The binder covered a patch of ThiS, a thiamine biosynthesis protein from Neorickettsia, made up of β-strands and the loops beside them. The surface there mixed hydrophobic side chains with a few charged and polar ones.

The target sequence: MSDKEKIIINVNGDNIAVEPGTTLSDLVHLLKLDTSQMAVELNQIIIPRSLYGEHVLKAGDSVEIVEFVGGG

The starting binder, an antibody Fv: VH: EVQLVESGGGLVQPGGSLRLSCVASGFTIGLKTMNWVRQAPGKGLEWLSYIVRGSDETYYADSVKGRFTISRDNAKNSMYLQMNSLRAEDTAVYYCVRSGLFIIDEDFVQWLDSWGQGTLVTVSS VL: DIVMTQSPLSLPVTPGEPASISCRSSQSLVFNGYNALDWYLQKPGQSPQLLIYLASNRASGVPDRFSGSGSGTDFTLKISRVEAEDVGVYYCMQSLDLPTFGQGTRLEIK

Predicted structure:
Amino acid sequence: MSDKEKIIINVNGDNIAVEPGTTLSDLVHLLKLDTSQMAVELNQIIIPRSLYGEHVLKAGDSVEIVEFVGGG
Amino acid sequence: EVQLVESGGGLVQPGGSLRLSCVASGFTIGLKTMNWVRQAPGKGLEWLSYIVRGSDETYYADSVKGRFTISRDNAKNSMYLQMNSLRAEDTAVYYCVRSGLFIIDEDFVQWLDSWGQGTLVTVSS
Amino acid sequence: DIVMTQSPLSLPVTPGEPASISCRSSQSLVFNGYNALDWYLQKPGQSPQLLIYLASNRASGVPDRFSGSGSGTDFTLKISRVEAEDVGVYYCMQSLDLPTFGQGTRLEIK
């Protein structure tokens, strides 16, 4: 029986259900993103890669991922 | 503003090959799940393939599996459909289509939120 | 494959009157409490456009005279008052598995 609801966040226009307490670091791993070539905005604020683990996502958060152009 | 522009359609003989291109603007193509959908003249819509956001995972309808290959070039913000062993029944307008997703755990469902104008492929002797 | 069956296939409607289109799937489309069912409209000479996603959510810019309902295997698209610009072919699509479309419903003004 469900005793808690997942929260829904938006990532580049996609709706993603995650557990409460999910961090930005957890999100990156869940989505299998290669962070070496991208910048992440949380609610229009760029978050340094070193701080992903400190940002706990909340329902309705908007995450924009911007890839750097160029080779891999 | 989101735009998808297909090109590369034309007349090709049965057994031939053709590569379709789709150029995206207004979003980063590599961060979205992208699809090809076709419509034979006077007929309904048929989903053909998608390539999963952020990865190389690709999926195909049985009707084209083994003959068509979807791919993406993120540096050019472009998607392609390589069509081989073409048949008369492949004659259709081909649409480049972007998905919106609803993702839970490692699974998802989708809706087709943006469509290109389509490019016509005619397979005829 | 999940088979999507639409009815009717042809729908002549008097302007200003309501219209209803049915879509039935060969198996349940429930995904974690949501229904993986969308509706699309293809107006004459145009590419398809999204109308409704997850059974009941209107896409941006879609007039509120369009509404979607249903659950599981039975879904309905309703137009409360048909306008001339609503002419075209309506398709339902499931995405619980690899996407498949219904065969389409042609709506025409009579």
């Amino acid at each position: 029986m469900s005793d808690k609801e997942k929260i829904i966040i938006n990532v580049n226009g996609d709706n993603i259900a995650v557990e409460p307490g999910t961090t930005l670091s957890d999100l990156v791993h869940l989505l299998k993103l290669d962070t070496s070539q991208m910048a992440v905005e949380l609610n229009q604020i760029i978050i340094p890669r070193s701080l992903y683990g400190e940002h706990v996502l909340k329902a309705g958060d908007s995450v924009e991922i911007v890839e750097f152009v160029g080779g891999g | 503003e989101v735009q998808l522009v297909e090109s590369g359609g034309g007349l090709v003989q049965p057994g031939g090959s053709l590569r379709l291109s789709c150029v995206a603007s207004g979003f980063t193509i590599g961060l979205k799940t992208m699809n090809w959908v076709r419509q034979a003249p006077g007929k309904g819509l048929e989903w053909l393939s998608y390539i999963v956001r952020g990865s190389d995972e690709t999926y195909y309808a049985d009707s084209v599996k083994g003959r068509f290959t979807i791919s993406r070039d993120n540096a050019k913000n472009s998607m392609y459909l390589q069509m081989n062993s073409l048949r008369a029944e492949d004659t259709a307008v081909y649409y480049c289509v972007r998905s919106g997703l609803f993702i839970i755990d490692e699974d998802f469902v989708q809706w087709l939120d943006s469509w290109g104008q389509g490019t016509l492929v005619t397979v005829s002797s | 494959d999940i088979v999507m069956t639409q009815s009717p296939l042809s729908l002549p409607v008097t302007p200003g009157e309501p219209a209803s289109i049915s879509c039935r799937s060969s198996q349940s489309l429930v995904f974690n409490g949501y229904n993986a069912l969308d509706w699309y409209l293809q107006k004459p000479g145009q590419s398809p456009q999204l109308l409704i996603y997850l059974a009941s959510n209107r896409a941006s810019g879609v007039p509120d005279r369009f509404s979607g309902s249903g659950s599981g295997t039975d879904f309905t698209l309703k137009i409360s008052r048909v306008e001339a610009e609503d002419v075209g072919v309506y398709y339902c699509m499931q995405s619980l598995d690899l996407p498949t479309f219904g065969q389409g419903t042609r709506l025409e003004i009579k």

All structures and outcomes here came from a prediction model and may not reflect real binding. Residues are numbered sequentially along each chain, rather than by an antibody scheme. Binder residues are marked VH or VL, and "the parent" means the best design at that point.

At the start, CDR-H3 lay along a target strand. VH L101 and I103 made backbone hydrogen bonds to target D14, N15 and A17, while the side chains of VH L101 through I104 packed against the surface. VH K32 and R53 formed salt bridges with target D14, and VH D105 formed one with target K6. Off to the side, VH L31 rested on target I65 and E67.

## Variant 1: VH R53G and D105R

Together, VH R53G and D105R were predicted to weaken binding greatly. The model could no longer place the binder with confidence. Glycine removed the arginine that had paired with target D14, and VH R105 put a positive charge where an aspartate had paired with target K6. Either could have been costly, and the starting design remained the parent.

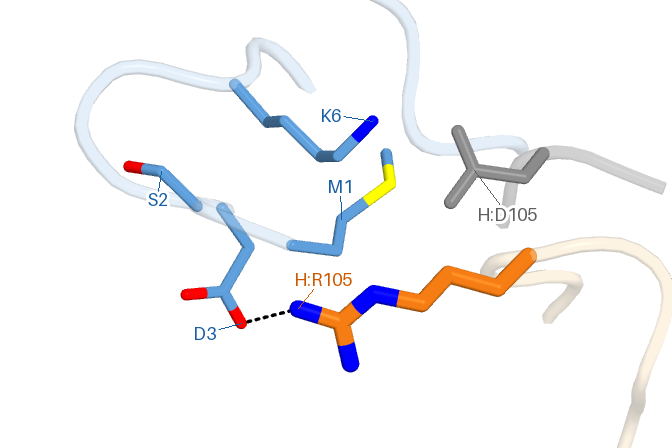
VH D105R near target M1, S2, D3 and K6, with the old side chain in gray, the new one in orange and the target's residues in blue. Dashes in these pictures mark polar contacts in a single prediction; a bond that most other predictions lack is treated as absent in the text.

## Variant 2: VH L101R

In this binder, VH L101R sharply reduced predicted binding. The leucine had packed against target D14 while its backbone bonded to D14 and N15. Arginine might seem a natural partner for that aspartate, but no reliable complex emerged. With VH K32 and R53 already there, another long, positive side chain may have been hard to fit.

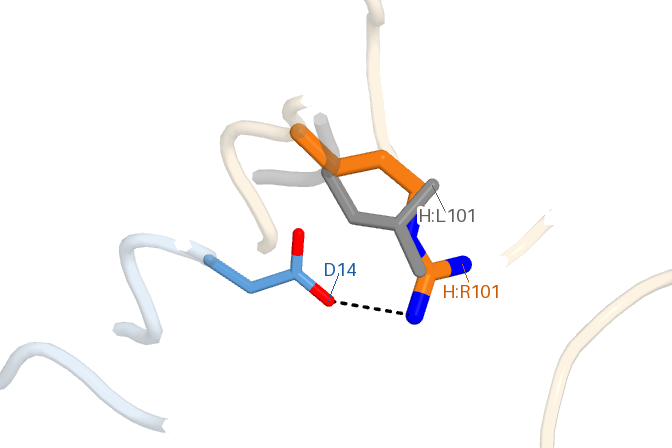
VH L101R beside target D14.

## Variant 3: VH G100L

With VH G100L, the binder was predicted to bind more strongly than the parent. The glycine had only grazed target D14, whereas leucine packed on target G13, and VH K32 gained packing against target N12. A target glycine leaves its backbone exposed, and the leucine probably supplied a nonpolar cover for it. This variant became the parent.

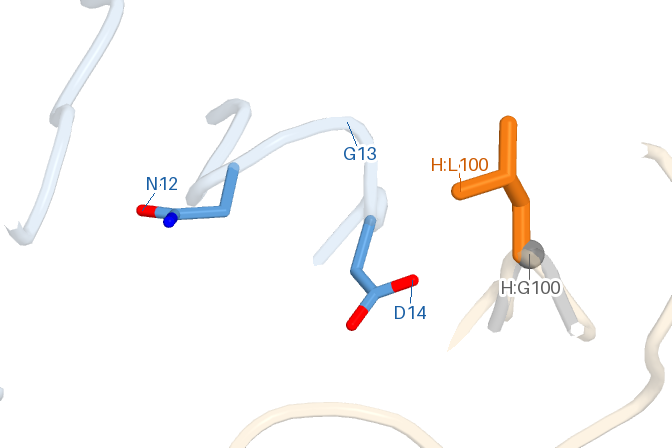
VH G100L with target N12, G13 and D14.

## Variant 4: VH L101R on the new parent

VH L101R, now alongside VH L100, yielded a binder expected to grip less firmly than the parent. This time the arginine kept the leucine's backbone bonds and packing, and added a salt bridge to target D14. However, VH K32 lost its own bridge to that residue. The two positive side chains apparently competed for the same carboxylate, and the change was dropped.

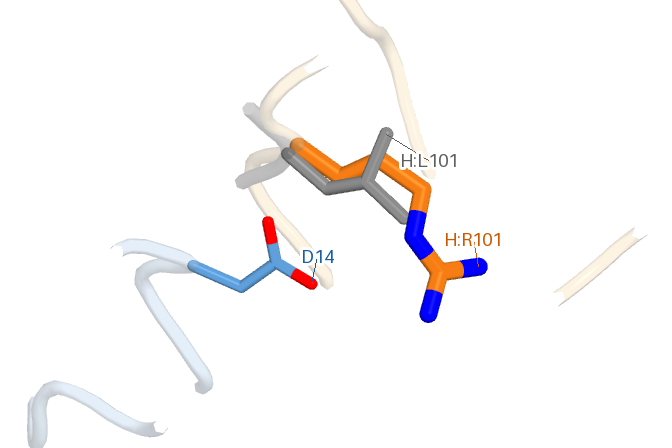
VH L101R and target D14.

## Variant 5: VH S99R

VH S99R greatly weakened predicted binding. The serine had made only glancing contact with target D14, and with arginine the binder had no dependable placement. A large, charged residue at the base of CDR-H3 may have disturbed the loop, though there were no contacts to confirm this.

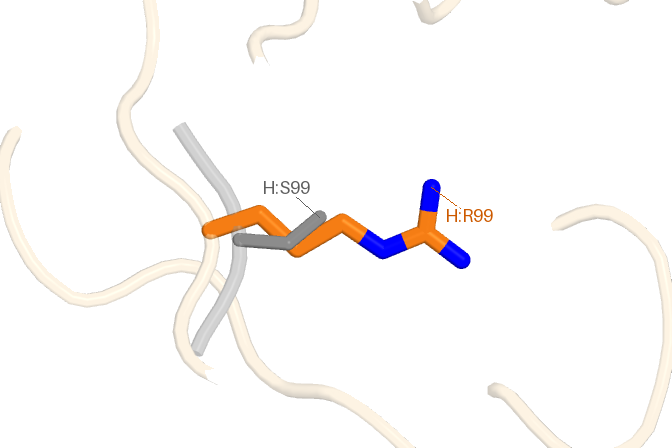
VH S99R, with no target residue close enough to be drawn.

## Variant 6: VH I103V

In this binder, VH I103V did not appreciably alter predicted binding. Like isoleucine, valine made backbone hydrogen bonds with target N15 and A17 and packed on I16. Both residues are β-branched and suit an extended strand, which may explain why the lost methyl group mattered so little. The parent kept its isoleucine.

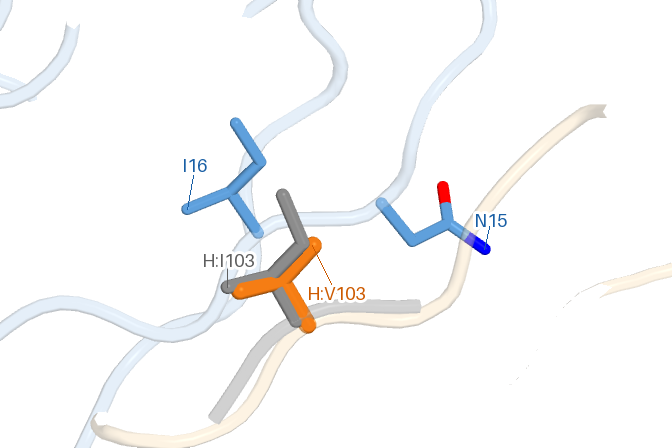
VH I103V against target N15 and I16.

## Variant 7: VH F102N and I103E

Carrying VH F102N and I103E, the binder was predicted to bind far more weakly than the parent. The phenylalanine had packed on target I8 and N15, and the isoleucine on I16. Polar replacements would be poor partners for the two target isoleucines, and the model found no convincing complex. The share of each change was unclear.

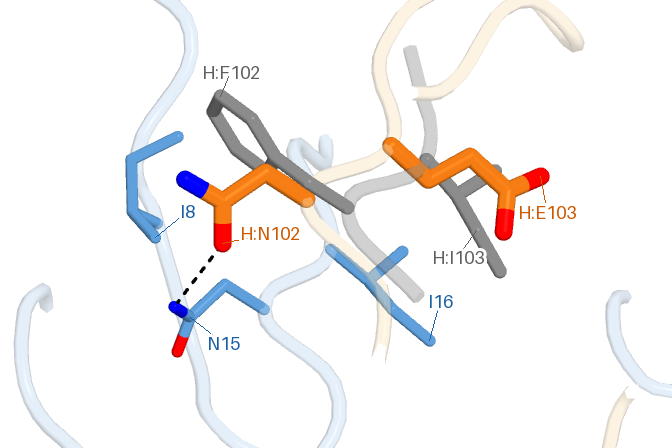
VH I103E and F102N with target I8, N15 and I16.

## Variant 8: VH R53P and I103Y

VH R53P with I103Y gave a much looser predicted grip, and the binder's position became uncertain. In this parent, VH R53 only brushed target D14 and L31, so little direct contact was at stake there. Still, proline could have distorted CDR-H2, and tyrosine could have fitted poorly where VH I103 had met target I16.

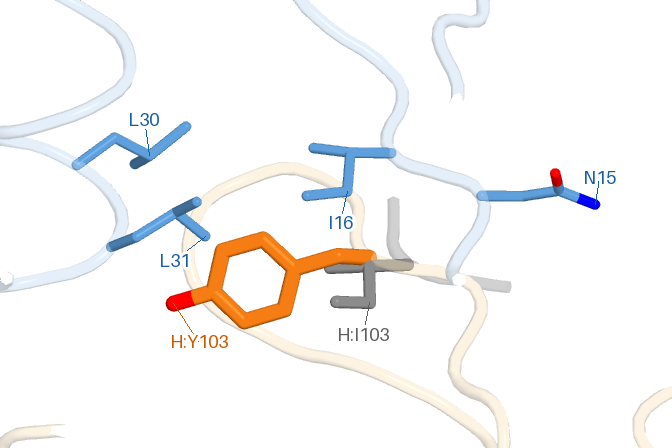
VH I103Y near target N15, I16, L30 and L31.

## Variant 9: VL Y34D

VL Y34D left predicted binding about the same. This CDR-L1 tyrosine had just reached target I8, and the aspartate made no lasting contact. The ring evidently contributed little at the rim of the interface, and the parent stayed as it was.

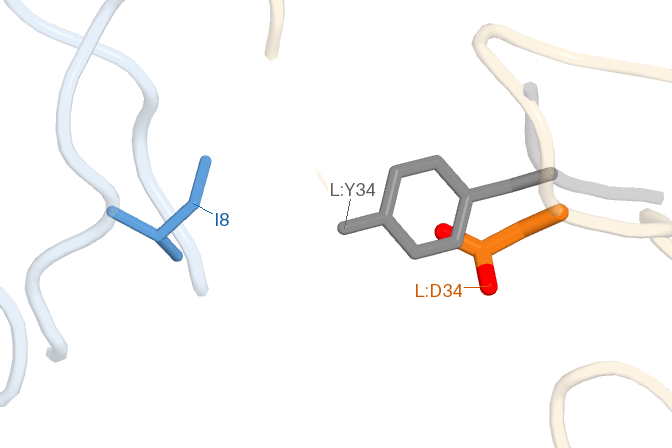
VL Y34D and target I8.

## Variant 10: VH I103F

In this binder, VH I103F cut predicted binding steeply. Where isoleucine had packed on target I16 and bonded to the backbone on either side of it, phenylalanine gave no trustworthy arrangement. Since valine had been tolerated and phenylalanine is also hydrophobic, shape seemed to matter here.

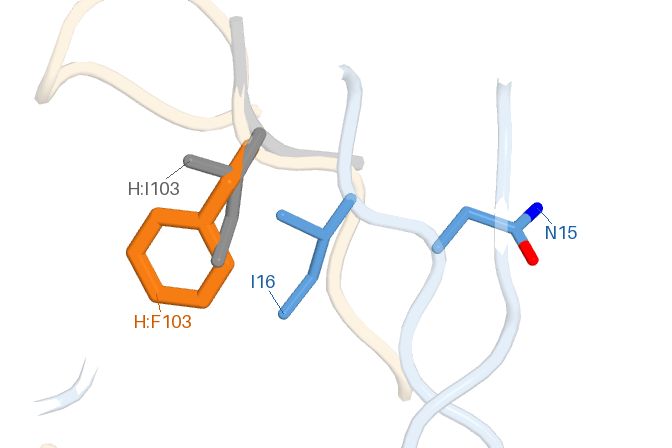
VH I103F beside target N15 and I16.

## Variant 11: VH L101A

The binder with VH L101A was predicted to bind more strongly than the parent. Alanine gave up the leucine's packing on target D14 but kept the backbone hydrogen bonds to D14 and N15. Taken with the arginine results, this suggested that the position worked through its backbone, and that a small side chain left the charged aspartate less crowded. The change was carried forward.

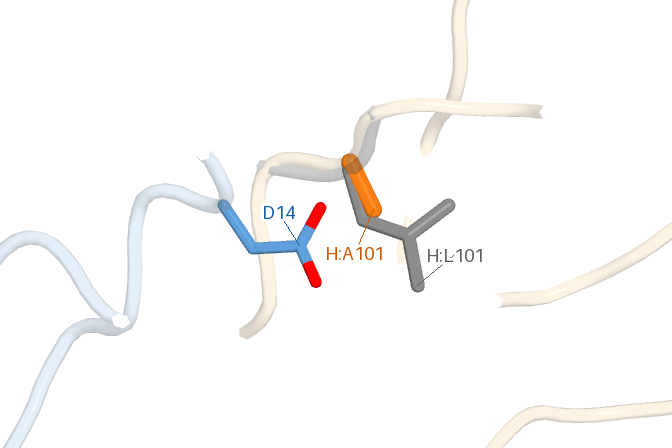
VH L101A next to target D14.

## Variant 12: VH T28I and F102L

VH T28I and F102L yielded a binder expected to grip more firmly. The threonine had hardly reached target E67, while isoleucine packed on both V66 and E67, extending the CDR-H1 contact. VH L102 kept the phenylalanine's packing on target N15 but not on I8, and VH I104 stopped packing on target K6. The new nonpolar contact may have outweighed those losses, but neither change was tested alone. Both entered the parent.

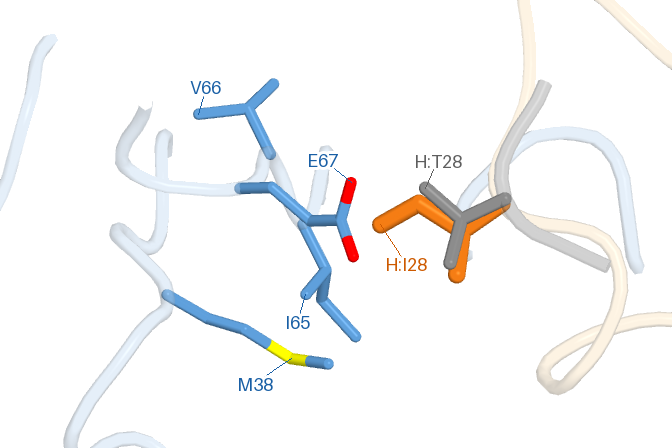
VH T28I with target M38, I65, V66 and E67.

## Variant 13: VH L100D and I104T

VH L100D and I104T together were predicted to weaken binding severely, leaving no well-defined complex. The leucine had covered target G13 and the isoleucine had packed on A17. Both replacements were smaller and more polar, and the aspartate also brought a negative charge near target D14. Lost packing, repulsion or both could have been responsible.

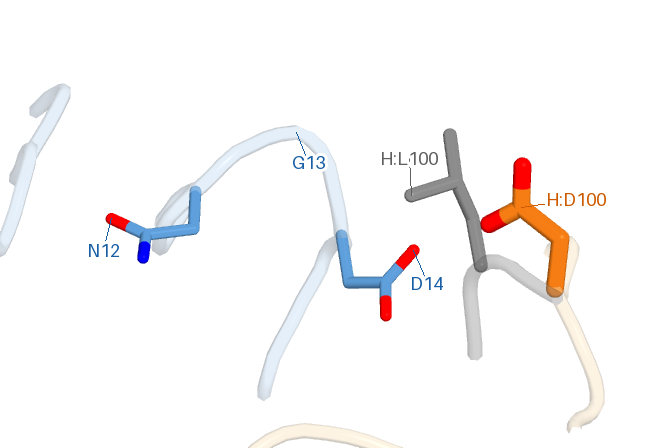
VH L100D near target N12, G13 and D14.

## Variant 14: VH I103W

In this binder, VH I103W reduced predicted binding. Tryptophan preserved the backbone bonds to target N15 and A17 and the packing on I16, but VH K32 lost its packing on target N12. The large ring may have shifted the fit. It cost less than the smaller phenylalanine had, albeit in a different parent, so bulk alone did not explain this position.

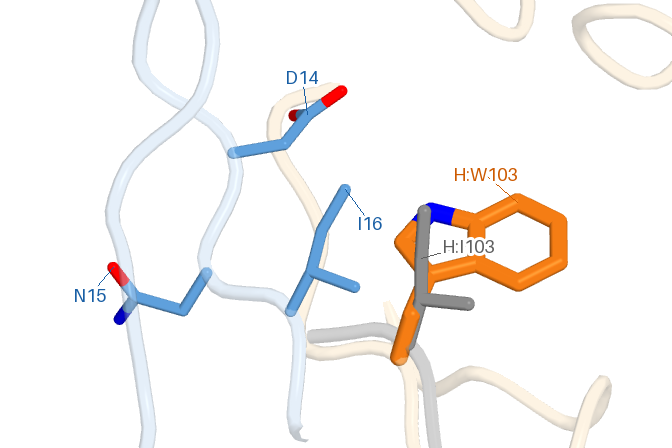
VH I103W with target D14, N15 and I16.

## Variant 15: VH L31A

With VH L31A, the binder was expected to bind more weakly than the parent. Leucine had packed on target I65, whereas alanine only skimmed D14. Its neighbours also lost packing, VH I28 on target V66 and VH K32 on target N12. The leucine probably helped seat CDR-H1 as a whole, and it was retained.

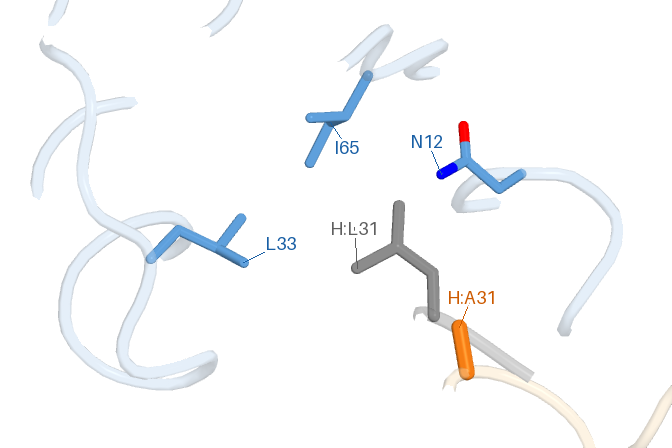
VH L31A near target N12, L33 and I65.

## Variant 16: VH I29F and VL N32Y

VH I29F and VL N32Y produced a firmer predicted grip. Neither position touched the target consistently before or after, and VH K32 lost its packing on target N12, so the contacts did not explain the gain. An effect on loop shape was one possibility. Both changes were carried forward.

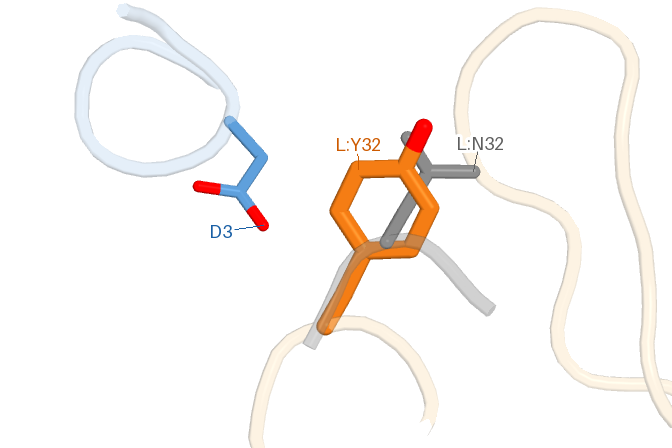
VL N32Y and target D3.

## Variant 17: VH L100G and VL Y32F

VH L100G with VL Y32F greatly weakened predicted binding. Returning to glycine removed the packing on target G13 and left only a faint contact with D14. The VL residue had no persistent contact in either form. The loss agreed with the benefit of leucine in variant 3, although the missing tyrosine hydroxyl may also have played a part.

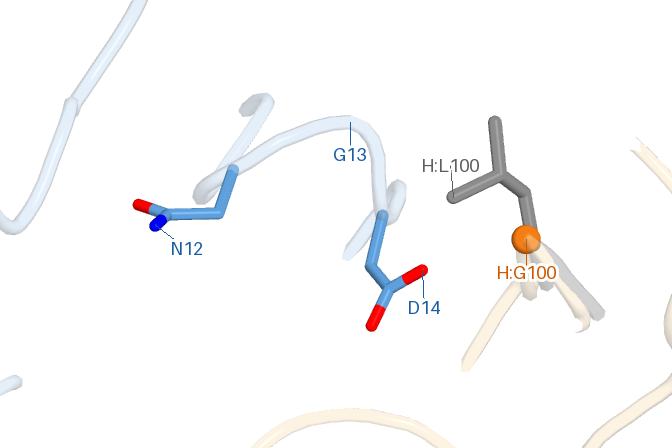
VH L100G with target N12, G13 and D14.

## Variant 18: VH L31K and I103Y

In this binder, VH L31K and I103Y sharply reduced predicted binding. By now VH L31 only lightly touched target N12, D14, L33 and I65, and lysine kept just the light contacts with D14 and L33. Tyrosine retained the isoleucine's backbone bonds and packed on target D14 as well as I16. VH R53 regained its salt bridge to target D14, and VH L102 packed on target I8.

These added contacts did not account for the decline. A charge at VH 31 or a ring at VH 103 would each fit earlier results, but the two could not be separated.

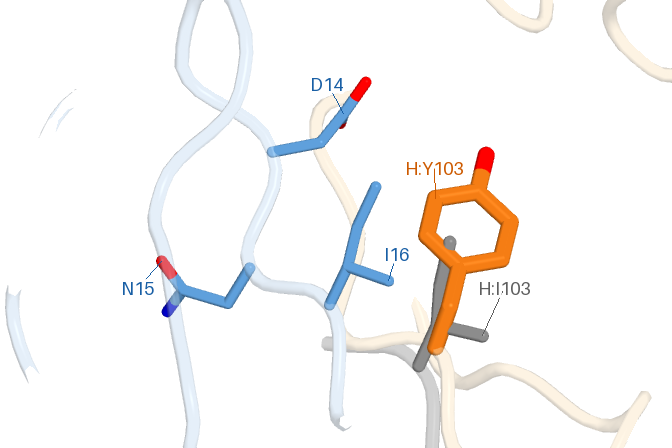
VH I103Y beside target D14, N15 and I16.

## The final design

The best design overall was variant 16, which carried VH T28I, I29F, G100L, L101A and F102L, plus VL N32Y. It was predicted to bind far better than the starting design, with a confidently modelled interface.

The final sequence: VH: EVQLVESGGGLVQPGGSLRLSCVASGFIFGLKTMNWVRQAPGKGLEWLSYIVRGSDETYYADSVKGRFTISRDNAKNSMYLQMNSLRAEDTAVYYCVRSLALIIDEDFVQWLDSWGQGTLVTVSS VL: DIVMTQSPLSLPVTPGEPASISCRSSQSLVFYGYNALDWYLQKPGQSPQLLIYLASNRASGVPDRFSGSGSGTDFTLKISRVEAEDVGVYYCMQSLDLPTFGQGTRLEIK

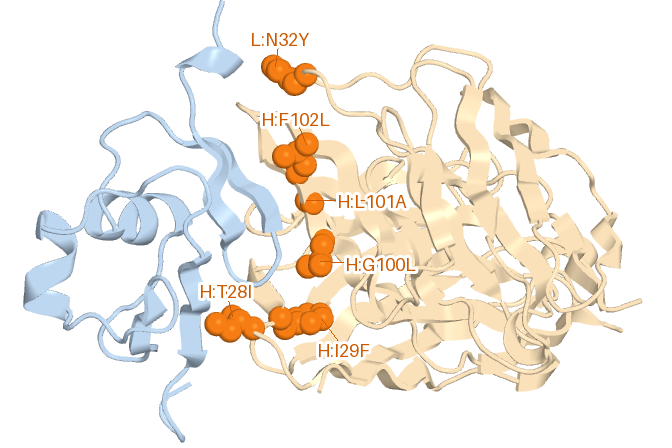
The whole final complex, with the target in pale blue, the binder in pale orange and the side chains that differ from the start as orange spheres.

## What this target wants

The predictions favored a CDR-H3 that paired its backbone with target D14, N15 and A17 through VH 101 and 103. Alanine did best of the residues tried at VH 101, and a β-branched isoleucine or valine suited VH 103, against target I16. Around them, the favored design used aliphatic side chains: VH L100 on target G13, VH L102 on N15 and VH I104 on A17.

In CDR-H1, the predictions favored leucine over alanine at VH 31, and the best design had VH I28 on target I65 and E67. Salt bridges from VH K32 to target D14 and from VH D105 to target K6 completed the interface, with VH K32 also bonding to the backbone of target N12. VH F29 and VL Y32 helped as a pair, for no evident reason.

The model disfavored arginine at VH 99 or 101, despite the nearby target D14, and aromatic rings at VH 103. Paired changes that made the hydrophobic stretch of CDR-H3 polar also fared badly. Overall, the predictions favored intact backbone pairing and well-fitted nonpolar side chains over extra charge or bulk.